Designing a minibinder against a PpiC domain-containing protein from Nitrospinota

How can a small helical protein cover a hydrophobic surface while accommodating the charges beside it? That was the problem posed by this site on a PpiC domain-containing protein from Nitrospinota, where leucines, a valine, a methionine and a tyrosine lay among lysines, glutamates and small polar residues.

Target sequence: MAGATHQIQIRHILVEKKEVADLLIETITSIPTETGRVQMLMKLAAKYSICPESKEDGGNLGWLEVGWNKNDPRQPRGGFKSLDNTELNDFILDGVEKMTLMKGKVFGPFESYEGFHVGIICQEVKLDRIL

Starting binder, 74 residues: SEEREEIIKALVKFAKRLIKKVRKILDDDELDEILDEFEDYLEDFDFDDEEEMSLFIEFFFKYMSKIFSRLISH

In silico complex, binder last:
């Protein structure tokens, strides 16, 4: 029976230099509250990100679905949410599976074909079906 | 508020560490002047002054913007 939902909302800052990404991570990590870290990332993204898709919306990349398996023929068709940058998408999903990424904790720097990503899981929806 | 003061104290401490790290990354006279000014601001900061507390985030962003602009352009 389908009914479980696990989705995460991703925000990121994209920069060309690893040194800049490292400093952004240290800045965000220094903030002791989850809300403060998300808000700081949003402000830094608006000022410094080179990602045209998300810069003007606080780094928002939208929602992606955790646990989707493209090789499972029973997966829902047509409605799967993922990031356009498949390198970043795969990195994030692997990190959630291994519990190295979690809501409110800044992650990175992650290098993709676009540059260096500094990201955060800013929202998480996890609904289990009650039987 | 006690929580806001705790956050700002943490950012001040972090900013002092950041200044040291940035000096090692890029040897640039204009950046060093920005860092010296930021360091002076942090050392003169009065946590008991509510007006300074209310303006901290604005000034923090001002200096961070100057620093990152130099780092990004190099």
């Amino acid at each position: 029976m389908a009914g479980a939902t696990h989705q995460i909302q991703i925000r990121h800052i994209l920069v060309e230099k690893k040194e800049v990404a490292d400093l952004l991570i240290e800045t965000i990590t220094s903030i002791p509250t989850e809300t403060g870290r998300v808000q700081m990332l949003m402000k830094l993204a608006a000022k410094y990100s080179i990602c045209p898709e998300s810069k003007e919306d606080g780094g928002n990349l939208g929602w992606l679905e955790v646990g989707w398996n493209k090789n499972d023929p029973r997966q829902p068709r047509g409605g799967f949410k993922s990031l356009d940058n498949t390198e970043l998408n795969d990195f994030i999903l692997d990190g959630v599976e291994k519990m190295t990424l979690m809501k409110g904790k800044v992650f990175g720097p992650f290098e993709s074909y676009e540059g260096f990503h500094v990201g955060i899981i800013c929202q998480e929806v996890k609904l289990d079906r009650i039987l | 508020s006690e929580e806001r003061e705790e956050i700002i104290k943490a950012l001040v401490k972090f900013a002092k560490r950041l200044i040291k790290k940035v000096r090692k990354i890029l040897d640039d006279d204009e950046l060093d002047e920005i860092l010296d000014e930021f360091e002076d601001y942090l050392e003169d900061f009065d946590f008991d002054d509510e007006e300074e507390m209310s303006l901290f985030i604005e000034f923090f962003f001002k200096y961070m913007s100057k620093i990152f602009s130099r780092l990004i352009s190099h």

The starting binder used its first and third helices. From helix 1, L11 rested on target I31, F14 on target E26, T27 and S30, and L18 on target L23, while K21 formed a salt bridge with target E26. From helix 3, F60, F61, F68 and I72 supplied nonpolar contacts, and S65 made a backbone hydrogen bond to target Y48.

Each candidate was built from the running best and compared with it. All structures and outcomes were computed, and none was confirmed by experiment.

1. The first candidate, L11Y/S65T, ranked worse than the starting design. Binder L11 had lain against target I31, and S65 had bonded to target Y48. The variant could not be placed reliably on the target, so its contacts were unknown. Either the larger ring or the branched threonine might have been responsible.

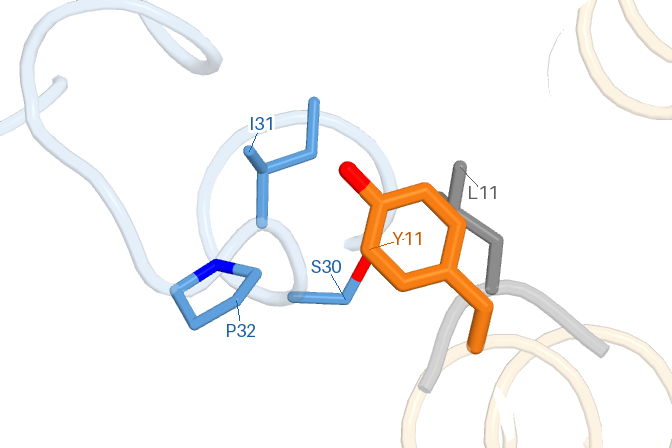
Binder substitution L11Y near target S30, I31 and P32, with the old side chain gray, the new one orange and the target's residues blue. The close-ups each come from a single predicted structure, whose polar contacts are dashed; a bond that most other predictions lack is treated as absent in the text.

2. With F61W, in helix 3, predicted affinity fell. The binder's phenylalanine had sat among target M40, K43, L44 and K47, where even the lysines offered hydrocarbon stems for a ring to lie on. No dependable arrangement emerged for tryptophan, so crowding by its larger ring was only a possible explanation.

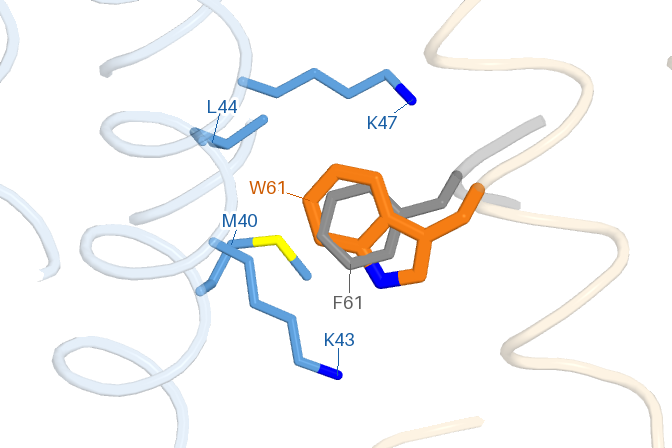
Binder substitution F61W beside target M40, K43, L44 and K47.

3. H74K left predicted affinity essentially unchanged. This last residue of the binder lay in a loop and only grazed target K17, whether as histidine or lysine, which suggested that its side chain contributed little. The starting design remained the running best.

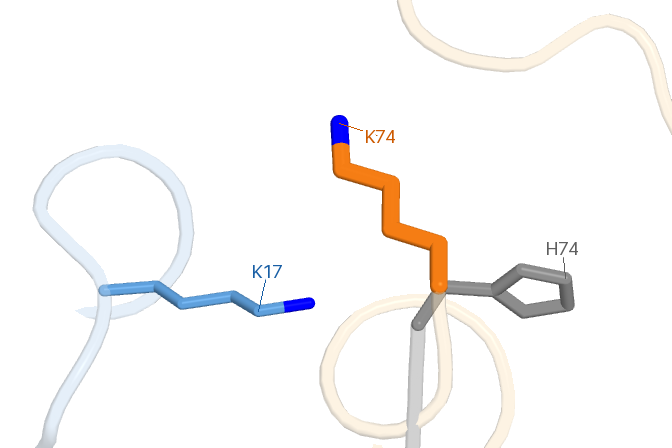
Binder substitution H74K beside target K17.

4. M64L/S65D, both in helix 3, ranked better and became the running best. Binder L64 kept methionine's light contact with target T27 and Y48 and also brushed L44. Binder D65 hydrogen-bonded to target Y48 in place of the earlier backbone bond, and a carboxylate is a natural partner for a tyrosine hydroxyl. The gain came although binder F60 and F61 lost their packing against target T27 and L44, respectively. Neither substitution could be credited alone.

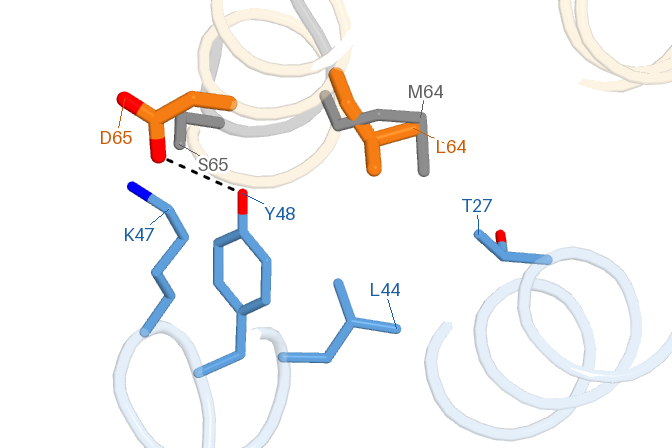
Binder substitutions M64L/S65D with target T27, L44, K47 and Y48.

5. Predicted affinity dropped sharply with L11D. The helix 1 leucine had by now only skimmed target S30 and I31, yet the aspartate variant yielded no trustworthy complex. Such light contact did not explain so large a loss. Since the tyrosine-bearing candidate had also lacked a reliable placement, leucine perhaps helped to organize the binder's own helices.

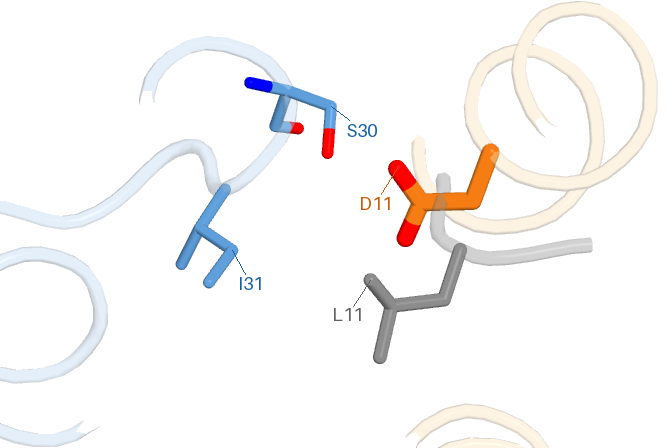
Binder substitution L11D near target S30 and I31.

6. The candidate L71V/I72L, at the end of helix 3, ranked far worse. Shortening binder L71 to valine removed its faint contacts with target V20 and L23. At binder position 72, leucine still met target V20 but lacked isoleucine's packing against Y48 and backbone hydrogen bond to K17. Both substitutions preserved hydrophobicity, so reach and shape seemed to matter here.

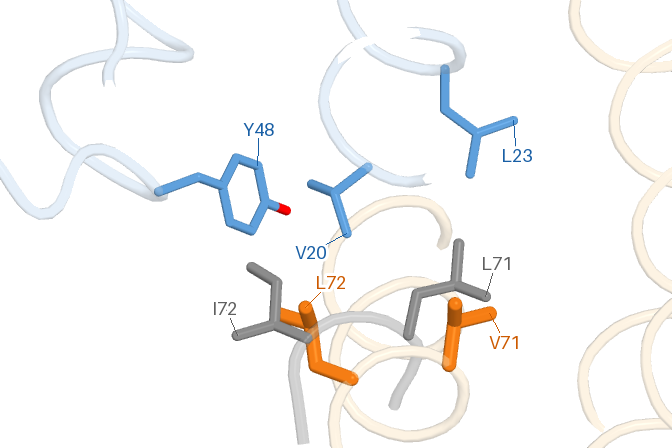
Binder substitutions L71V/I72L with target V20, L23 and Y48.

7. E3S was expected to reduce affinity greatly. Near the start of helix 1, binder E3 had leaned on T33 in a target loop, whereas serine found no consistent partner. It was probably too short to span the gap.

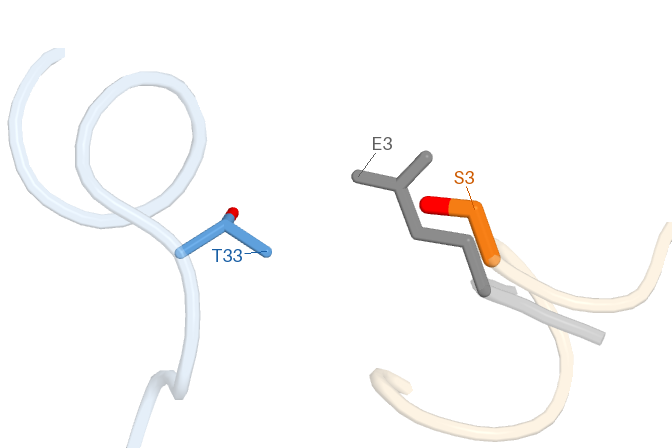
Binder substitution E3S beside target T33.

8. Predicted affinity decreased with L71I. The binder's isoleucine made a backbone hydrogen bond to target K17, but leucine's light contacts with target V20 and L23 disappeared, and binder I72 came away from target Y48. Like valine, isoleucine branches close to the backbone, a shape that may have fitted this helix end poorly.

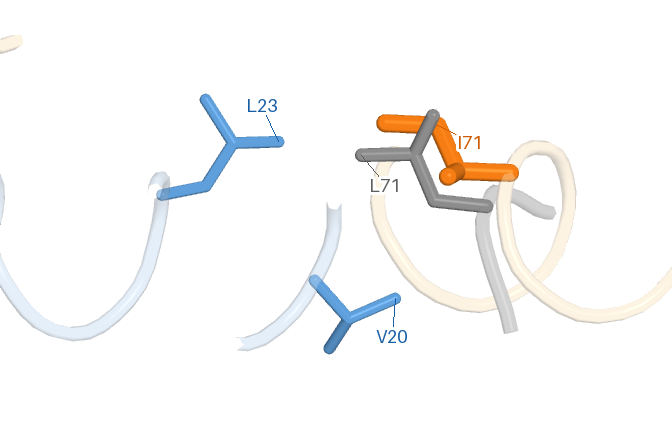
Binder substitution L71I near target V20 and L23.

9. With E6I, predicted affinity rose, and the substitution joined the running best. Both side chains at this helix 1 position lay against target P32, but isoleucine plausibly offered a better nonpolar match to the proline ring. Elsewhere, binder L71 settled more firmly onto target L23.

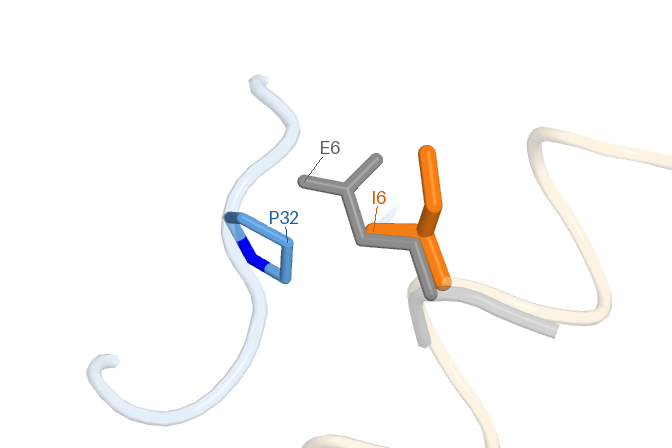
Binder substitution E6I beside target P32.

10. E3K/H74N brought a steep fall in predicted affinity. Binder K3 lost the glutamate's contact with target T33, while N74 kept the backbone hydrogen bond that histidine now made to target K17. Other contacts shifted both ways, and binder I72 lost its bond to target K17. The earlier single substitutions pointed to position 3 as the likelier cause, suggesting that length alone was insufficient there.

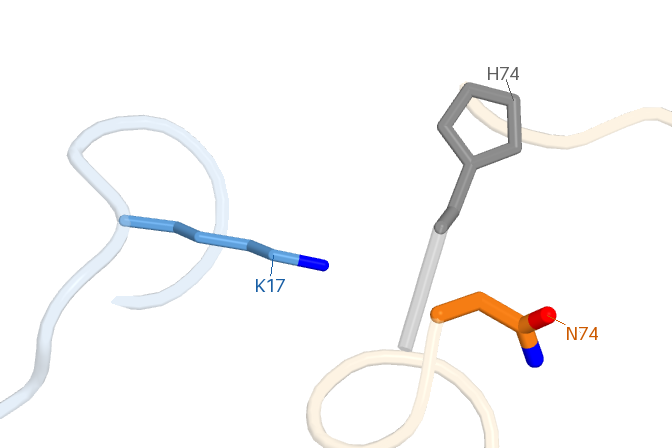
Binder substitution H74N beside target K17.

11. I25M/L55G was expected to enhance affinity, and both substitutions were carried forward. In helix 1, binder I25 had made no lasting contact, whereas the longer, flexible methionine reached target E19 and L23. Binder position 55, in helix 3, had no stable target partner before or after, and binder L11 and L71 lost packing against target I31 and L23, respectively. Methionine's reach offered the readier explanation, although its effect was not isolated.

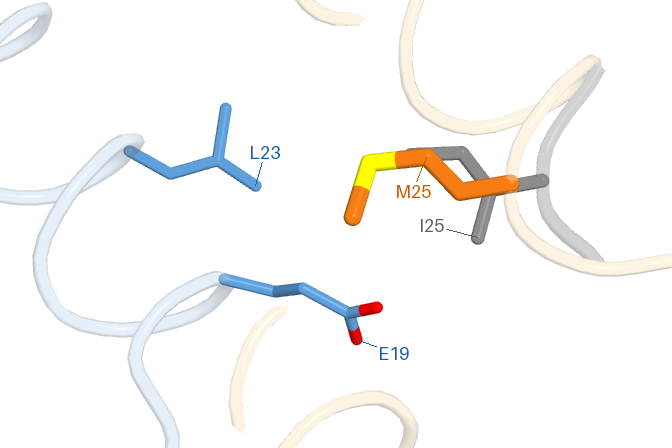
Binder substitution I25M with target E19 and L23.

12. The pair M25V/F61Y ranked far worse. Binder V25 gave up target E19 and scarcely reached L23, while Y61 kept the phenylalanine's contacts with target M40 and K43. Binder L64 gained target M40, but binder L18 lost target L23, and binder I72 lost its bond to target K17. Thinner coverage of target L23, a poorly accommodated tyrosine hydroxyl, or both could have accounted for the drop.

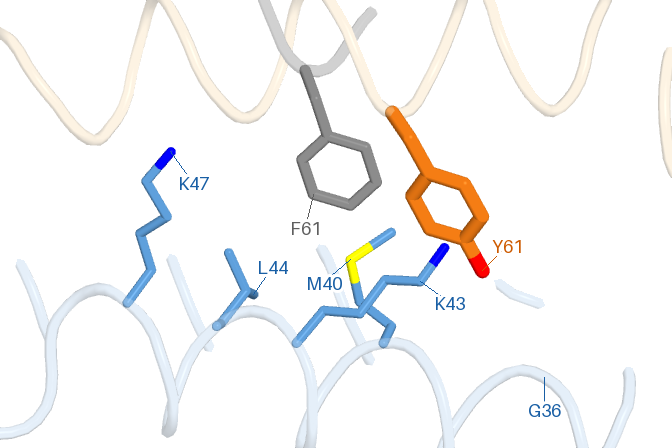
Binder substitution F61Y among target G36, M40, K43, L44 and K47.

13. Predicted affinity fell with F14H/L64E. Binder H14 retained the ring's contacts with target E26, T27 and S30 and even added a hydrogen bond to T27. Binder E64, like leucine, lightly touched target T27, L44 and Y48, but brought a charge into largely nonpolar surroundings. Binder E3, K21 and D65 also lost packing. The extra hydrogen bond apparently could not repay the cost of making these two positions more polar.

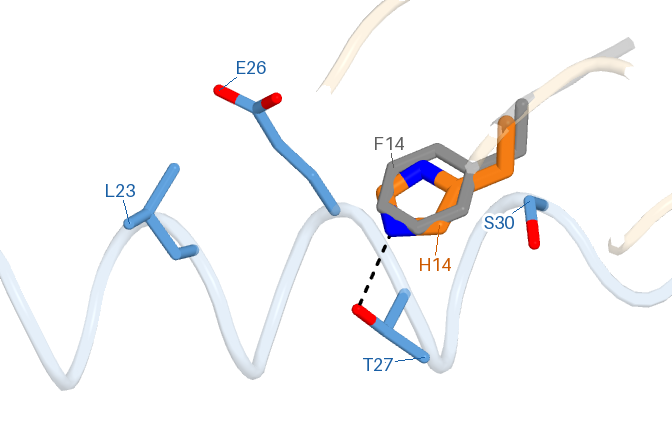
Binder substitution F14H with target L23, E26, T27 and S30.

14. D65M/F68L caused a large decrease in predicted affinity. Binder D65 had by then formed a salt bridge with target K47 as well as its hydrogen bond to Y48. Methionine lay against that tyrosine and made a backbone bond to it, but could not pair with the lysine's charge. Binder L68 held target L23 and Y48 while surrendering phenylalanine's contacts with V20 and L24. Either loss might have dominated.

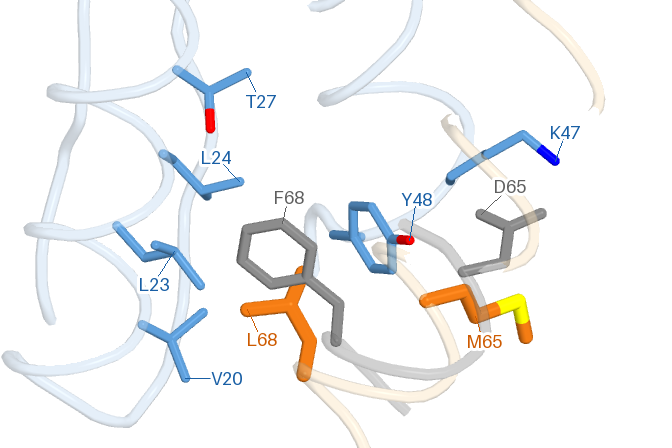
Binder substitutions D65M/F68L with target V20, L23, L24, T27, K47 and Y48.

15. The helix 1 candidate E3L/A10I ranked far worse. Binder E3 had both packed against and hydrogen-bonded to target T33, and leucine did neither. Binder I10 met target P32 more fully than alanine had, amid mixed changes elsewhere. Every replacement of binder E3 had lost target T33 and accompanied a large decline, which made that contact the leading suspect.

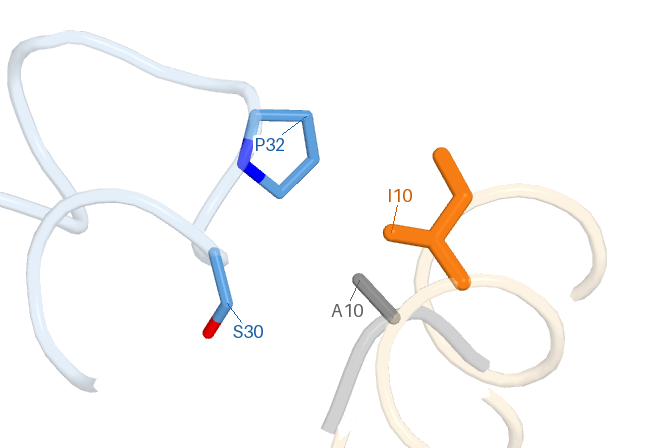
Binder substitution A10I near target S30 and P32.

16. Predicted affinity increased with L64F, which became the running best. Where the binder's leucine had merely brushed target T27, L44 and Y48, phenylalanine pressed against them and extended to L23 and L24. Binder F61 regained target L44, and binder L71 settled onto target V20 and L23. The broad ring appeared to fill space that leucine had left open, outweighing the packing lost by binder K21 and M25.

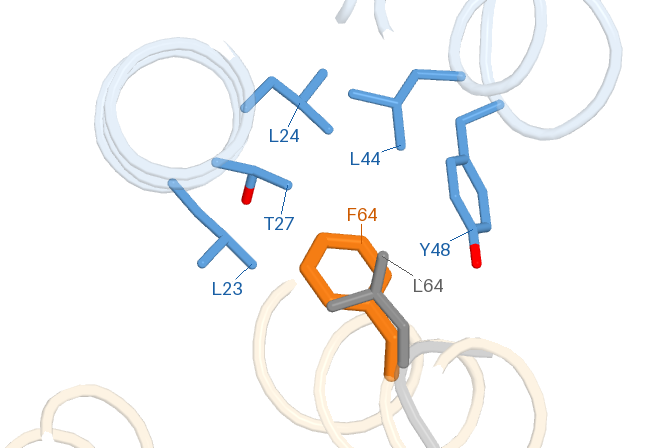
Binder substitution L64F among target L23, L24, T27, L44 and Y48.

That last candidate was the best overall. It carried E6I/I25M/L55G/M64F/S65D relative to the starting design, ranked far better than it, and had a confidently predicted interface.

Final binder: SEEREIIIKALVKFAKRLIKKVRKMLDDDELDEILDEFEDYLEDFDFDDEEEMSGFIEFFFKYFDKIFSRLISH

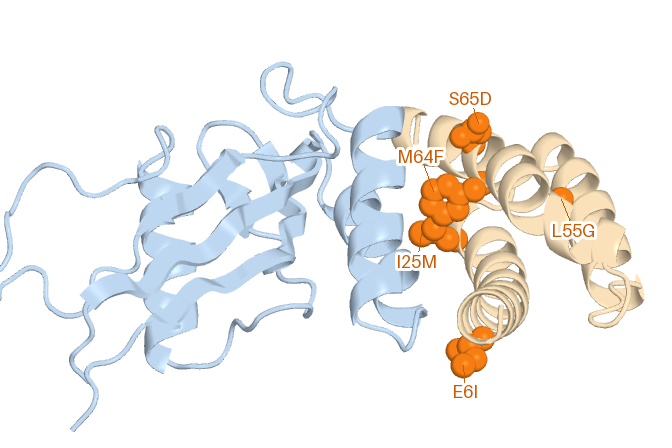
The whole final complex, with the target pale blue, the binder pale orange and the side chains that differ from the start shown as orange spheres.

What, then, did this target want from a binder? The predictions favored broad nonpolar coverage of its helices, with binder F61, F64 and F68 spread over target V20, L23, L24, M40, L44 and Y48. Binder F14 and F60 covered target T27, and binder L18 met target L23. Along the target's loop, isoleucine was preferred to glutamate at binder position 6, against target P32. The case for binder M25 and G55 was weaker, since they arrived together and neither featured in the final interface.

Around that center, the favored design placed polar side chains beside specific partners: binder E3 with target T33, binder D65 with target Y48, and the untested binder K21 with target E26. It also retained leucine at binder positions 11 and 71 and isoleucine at 72. The predictions argued against replacing binder E3, putting aspartate at 11, enlarging F61 or branching near the backbone at 71. Less directly, from paired substitutions, they disfavored polar residues at binder positions 14 and 64 and a smaller side chain at 68.